Interviewer: The target is a secreted protein from Nonomuraea, possibly just one domain of it.

Target sequence: MIRSSNGAARVGSLRRVLATAANSALLAAVAATVTSTPVSAASASAACTWRTVETRNFASNNAWLKLKVNGCGKVYMQAWWPPNKKFKCSIYSESGQKLNSFTVNANGCTSNEISVGSKKVYAHVWVTDLYTGKFLATANTSFYRAD

Starting minibinder sequence: DEDEEEERDLKEIIARMVKGLASSEGEEADEIFDSAIEAIEMFIEFVKSRAERKGLPNAAAKIKQLRALLAFFKANKGKRRAVLAKRRRIIRAL

Structure prediction before any mutation:
Amino acid sequence: MIRSSNGAARVGSLRRVLATAANSALLAAVAATVTSTPVSAASASAACTWRTVETRNFASNNAWLKLKVNGCGKVYMQAWWPPNKKFKCSIYSESGQKLNSFTVNANGCTSNEISVGSKKVYAHVWVTDLYTGKFLATANTSFYRAD
Amino acid sequence: DEDEEEERDLKEIIARMVKGLASSEGEEADEIFDSAIEAIEMFIEFVKSRAERKGLPNAAAKIKQLRALLAFFKANKGKRRAVLAKRRRIIRAL
Repeated sequence: MIRSSNGAARVGSLRRVLATAANSALLAAVAATVTSTPVSAASASAACTWRTVETRNFASNNAWLKLKVNGCGKVYMQAWWPPNKKFKCSIYSESGQKLNSFTVNANGCTSNEISVGSKKVYAHVWVTDLYTGKFLATANTSFYRAD
Repeated sequence: DEDEEEERDLKEIIARMVKGLASSEGEEADEIFDSAIEAIEMFIEFVKSRAERKGLPNAAAKIKQLRALLAFFKANKGKRRAVLAKRRRIIRAL
């Protein structure tokens, strides 16, 4: 959740009406007073919460592909289709830059978390039979920002 | 139809990579070139698989077109202006 409530962090806002001379501090203006206000701004990073922005079912609903973002510019992706297959799993920017790509022989894949800033990104999966190498299915998500 | 969805997805990936070459330079453009080559190789494998499953009459012609496109990208890697000059032809070949 992006902090849209610019005034909500003023913890003691209403109380401060009562403290006429108090808060020594200040101050100073808003700075020290509220003081803790500057500190409040620094807590924006605590709002990073992972969520799945898309689940794409594919392979006749036997498989799924997920893209997950945290609201702070990080993403990861997962795919699942048991039993064992070869998964080539990738995260691309909107312009086609390969931001992450890996291959795994398993029931699915899970990428590392990567930082993408404000870029729009999508997940892509390419699945082949582990033993024959034949193509089985592919899918990609739509584009999403992670911030 | 899942085949149609997969085809659309692969075409979109390649088309966006061609568009991305217009706004990129240096190492980013090289990475997009490599990604495009790989995506065209995937598309060729997709068409082969679809032809085996459904017996598509035009599959050989489509594969020949895509192999020519692949050869063009490989021969012009690093020459984004050459690829961009043929953008409409590339999209039509998909």

Designer: All structures and binding outcomes here are computed, and none has been measured.

Interviewer: Does S35E, in the binder's second helix, bring about stronger binding than the starting design?

Designer: No, predicted binding weakens sharply. S35 only grazes the target's Y92, G96 and K98. Glutamate rests against K98 and forms a salt bridge with it, while the binder's E31 loses its hydrogen bond to the target's Q97. A larger, charged side chain may fit this spot poorly despite the attraction. We keep the starting design.

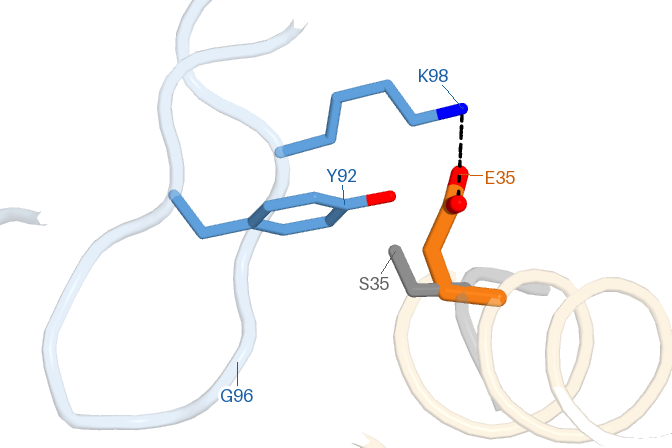
S35E, with the old side chain in gray, the new one in orange, and target residues Y92, G96 and K98 in blue. Each close-up shows one of several predicted models, with close polar atoms joined by dashes; the discussion ignores those that don't recur across predictions.

Interviewer: How would R16Q, in the first helix, change engagement with the target?

Designer: It strengthens predicted engagement. Arginine forms a salt bridge with the target's E94 and lies against F143. Glutamine retains the F143 contact but gives up the bridge, so the contacts don't explain the gain. This becomes the best design so far.

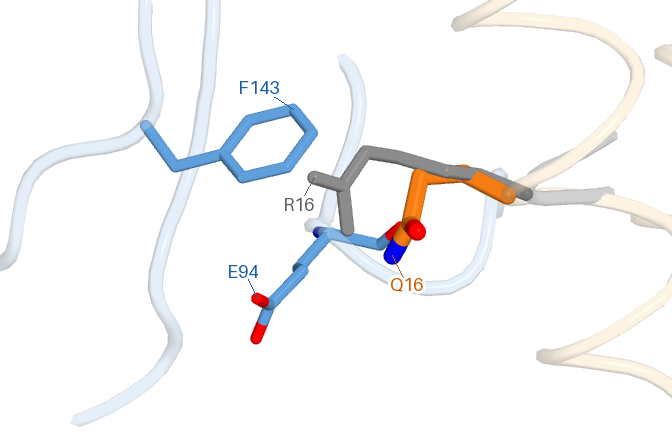
R16Q beside the target's E94 and F143.

Interviewer: Can A39F, in the second helix, be regarded as beneficial?

Designer: Yes, it is predicted to help. Alanine makes no consistent contact, whereas phenylalanine reaches Y92 and H124 on the target's strands. The binder's M42 also shifts from the target's K88 toward H124, and the binder's L10 leaves the target's T138. The new ring probably fills a gap over those aromatic side chains. The best design so far now carries R16Q and A39F.

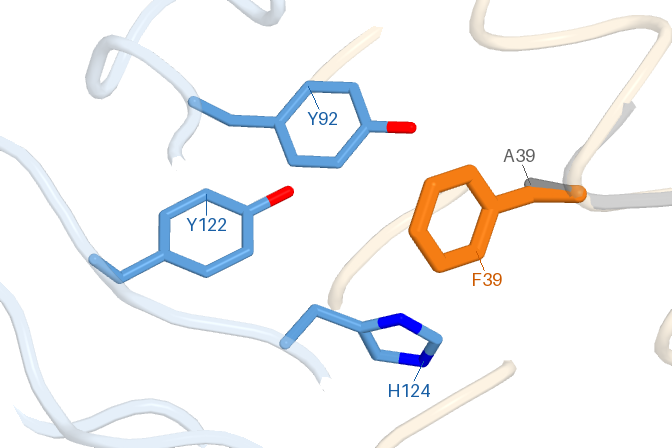
A39F with the target's Y92, Y122 and H124.

Interviewer: Is binding preserved, improved or reduced following E5R?

Designer: Preserved, in the prediction. In the first helix, E5 forms a salt bridge with the target's R56. Arginine puts a like charge there instead, but hydrogen-bonds to the backbone of the target's N57. Elsewhere, the binder's E2, E6 and E28 lose contacts, while E2 gains one with the target's F58. The original bridge seems dispensable, but with no gain, E5 stays.

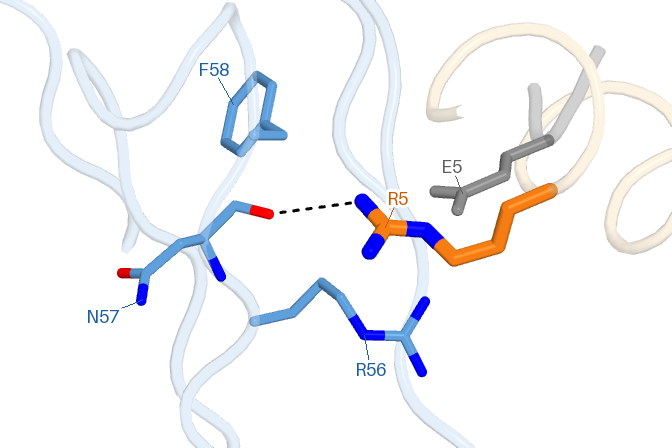
E5R near the target's R56, N57 and F58.

Interviewer: Can you tell me whether M42W damages the interface?

Designer: Yes, predicted binding suffers. From the second helix, methionine nestles against the target's H124 and W126. Tryptophan touches these too and adds K88, so lost contacts aren't the explanation. Its rigid bulk may fit less comfortably near the binder's F39 than a flexible chain does. We keep methionine.

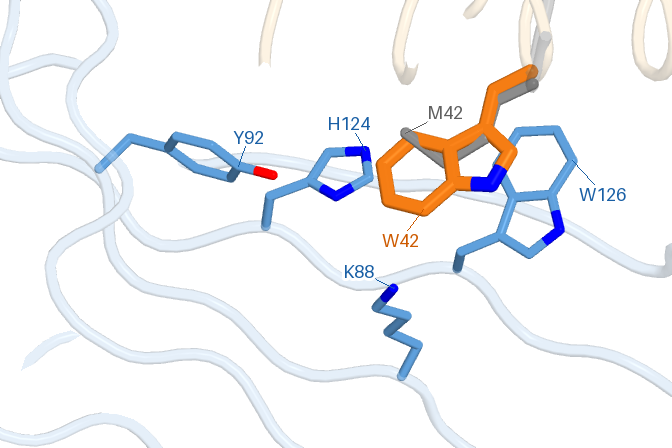
M42W with the target's K88, Y92, H124 and W126.

Interviewer: Does E6Q give stronger binding than the best design so far?

Designer: No, predicted binding is about level. E6, in the first helix, leans on the target's T138. Glutamine does too, while also touching A139 and hydrogen-bonding to N140. Meanwhile, the binder's E2 trades a hydrogen bond to the target's S60 for contact with F58. The charge at position 6 appears to matter little, and the substitution isn't kept.

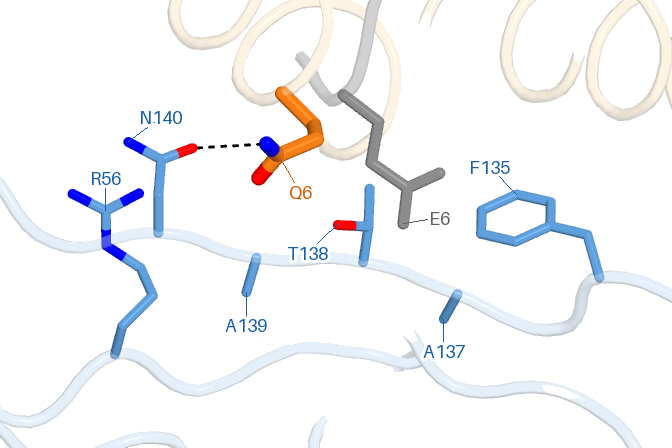
E6Q among the target's R56, F135, A137, T138, A139 and N140.

Interviewer: How would F46L, in the second helix, change engagement?

Designer: It leaves predicted engagement essentially unchanged. Leucine lies against the target's F135 just as phenylalanine does, suggesting that this contact needs no aromatic ring on the binder. F46 stays.

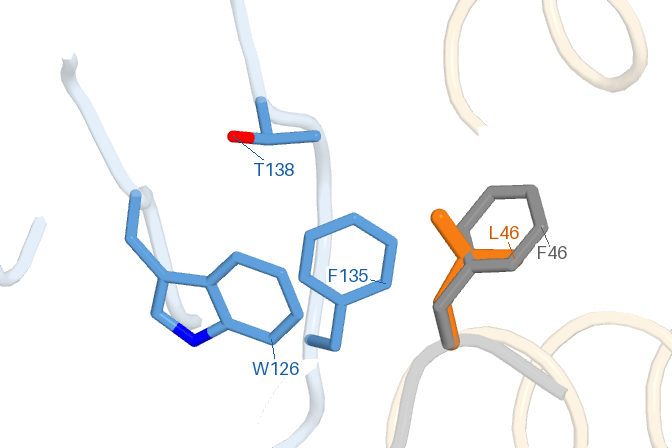
F46L with the target's W126, F135 and T138.

Interviewer: Can E7Q be regarded as beneficial?

Designer: No, it is predicted to be inconsequential. Neither side chain makes lasting contact with the target from this first-helix position. The binder's E2 loses a hydrogen bond to the target's S60, and its E6 slips off the target's T138, which suggests those interactions contribute little. We keep E7.

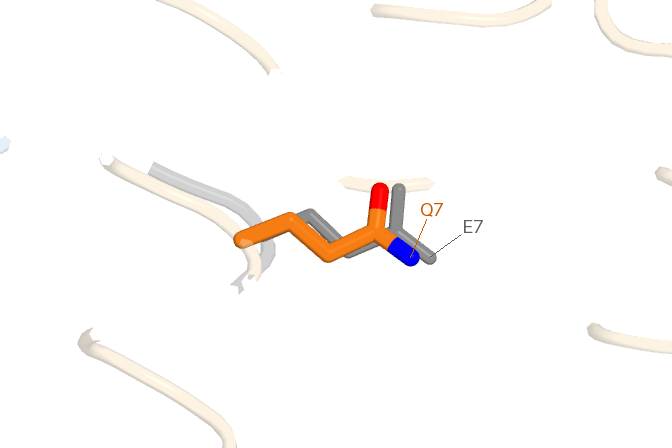
E7Q, with no target residue close enough to be drawn.

Interviewer: Is binding preserved, improved or reduced with F46K?

Designer: It is predicted to be preserved. Lysine also takes over phenylalanine's contact with the target's F135, presumably using its hydrocarbon stem while the charged tip stays in water. That fits the leucine result, as each offers some nonpolar surface. Again, F46 stays.

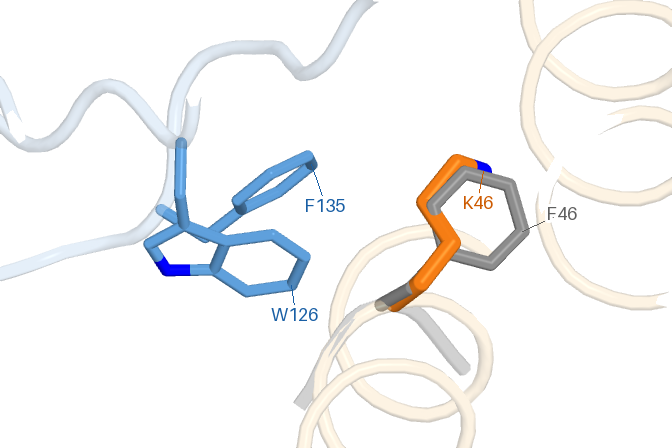
F46K beside the target's W126 and F135.

Interviewer: Does E38R, in the second helix, damage the interface?

Designer: Yes, predicted binding suffers badly. E38 forms salt bridges with the target's K88 and K98. With arginine, the binder can't be placed reliably, so its new contacts are unknown. Repulsion from those lysines is a plausible cause, and we keep glutamate.

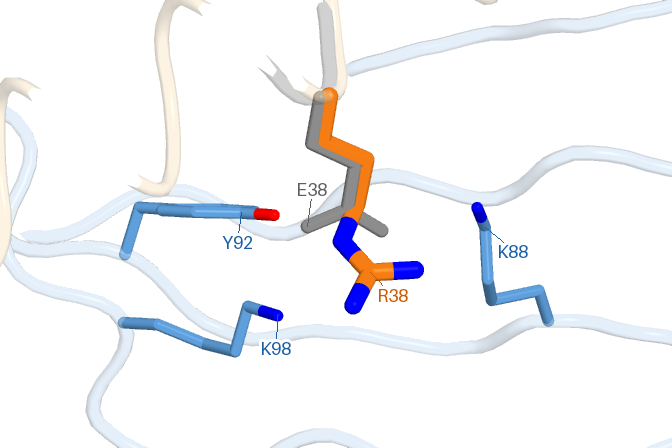
E38R, with the variant overlaid on the earlier design's pose, near the target's K88, Y92 and K98.

Interviewer: Does D9N bring about stronger binding?

Designer: No, it roughly matches the best design so far in the prediction. In the first helix, D9 pairs with the target's R56, touches N140 and hydrogen-bonds to the backbone of M1. Neutral asparagine merely brushes R56 and N140. However, the binder's L10, E31 and S35 gain contact with the target's W126, Q97 and Y92, respectively, which may compensate. D9 stays.

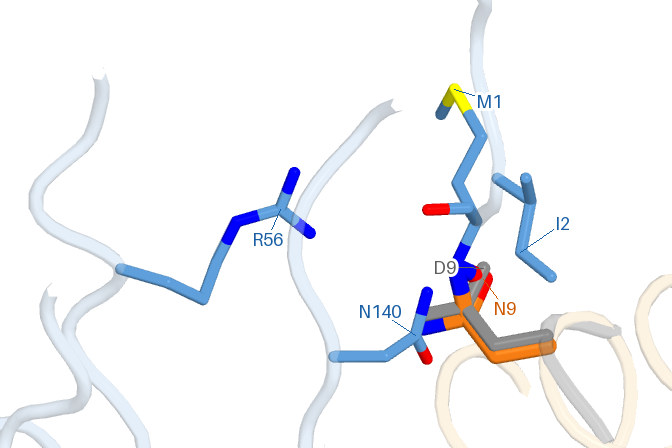
D9N with the target's M1, I2, R56 and N140.

Interviewer: How would E2D, at the start of the first helix, change engagement?

Designer: Predicted engagement hardly moves. E2 hydrogen-bonds to the target's A59 and S60 and rests against A59. The shorter aspartate lets go of A59 but still bonds to S60. The binder's L10 picks up the target's W126 and T138, and its E31 settles against Q97. Either acid seems to suit this loop, so we keep E2.

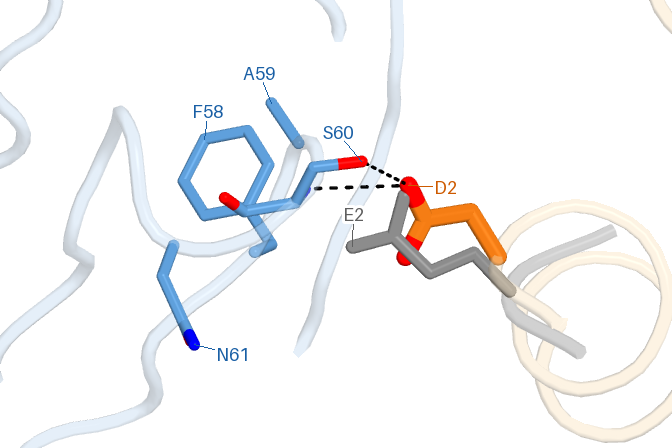
E2D beside the target's F58, A59, S60 and N61.

Interviewer: Can E6T be considered beneficial?

Designer: No, it makes little predicted difference. Threonine scarcely reaches the target's T138, which glutamate leans on, and the binder's E2 again trades a hydrogen bond to S60 for contact with F58. Together with E6Q, this suggests that neither extra nor reduced contact matters much here. E6 stays.

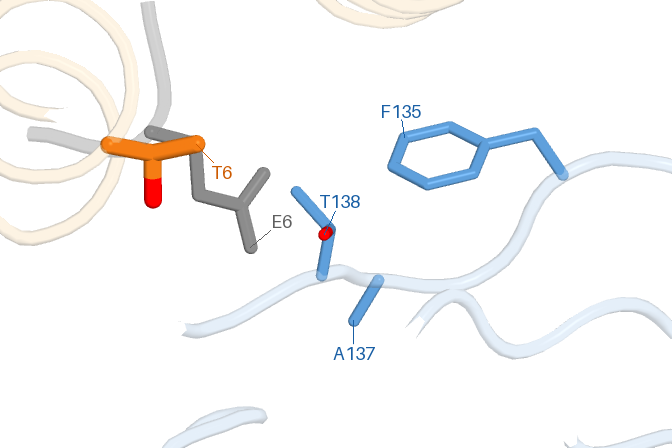
E6T with the target's F135, A137 and T138.

Interviewer: Is binding preserved, improved or reduced after E31D, in the second helix?

Designer: Preserved, according to the prediction. Aspartate maintains glutamate's hydrogen bond to the target's Q97 and also sits against that residue, while the binder's S35 gains contact with the target's Y92. The shorter acid apparently does the same job, and isn't adopted.

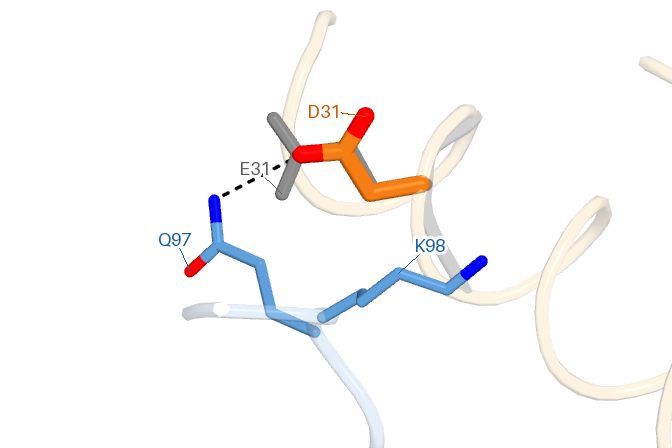
E31D near the target's Q97 and K98.

Interviewer: Can you tell me whether E38D damages the interface?

Designer: No, binding is expected to hold. Aspartate loses glutamate's salt bridge to the target's K88 but retains the one to K98, and the binder's S35 again meets the target's Y92. Set beside E38R, this suggests that charge matters more here than reach. We keep E38.

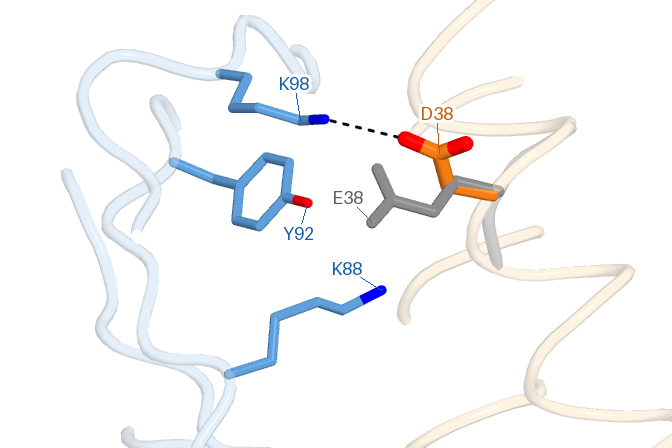
E38D with the target's K88, Y92 and K98.

Interviewer: Which design comes out best overall?

Designer: The one carrying R16Q and A39F. It is predicted to bind far better than the starting design, and its interface is modelled with confidence.

Final sequence: DEDEEEERDLKEIIAQMVKGLASSEGEEADEIFDSAIEFIEMFIEFVKSRAERKGLPNAAAKIKQLRALLAFFKANKGKRRAVLAKRRRIIRAL

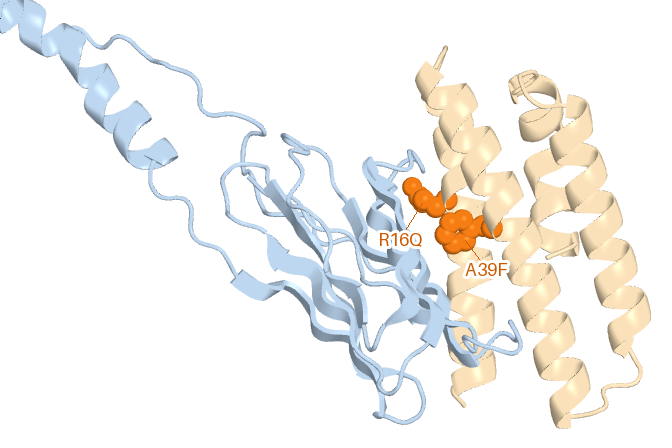
The final complex, with the target in pale blue, the binder in pale orange, and the R16Q and A39F side chains as orange spheres.

Interviewer: What does this target want from a binder?

Designer: The predictions favor nonpolar cover over the target's aromatic side chains: phenylalanine at binder position 39 against Y92 and H124, and methionine rather than tryptophan at 42 against H124 and W126. The binder's I13, M17 and I32 also pack against the target, though their importance is untested.

Beside that patch, they favor an acid at binder position 38, facing the target's K88 and K98. Glutamine is preferred to arginine at 16, where in the final model it touches the target's E94 and F143 and hydrogen-bonds to the E94 backbone. Serine suits position 35, where it bonds to the backbone of the target's G96.

Binder positions 2, 5, 6, 7, 9, 31 and 46 tolerate the substitutions tried, without predicted gain. The clearest things to avoid are arginine at 38 and glutamate at 35, where even a new salt bridge comes with much weaker predicted binding.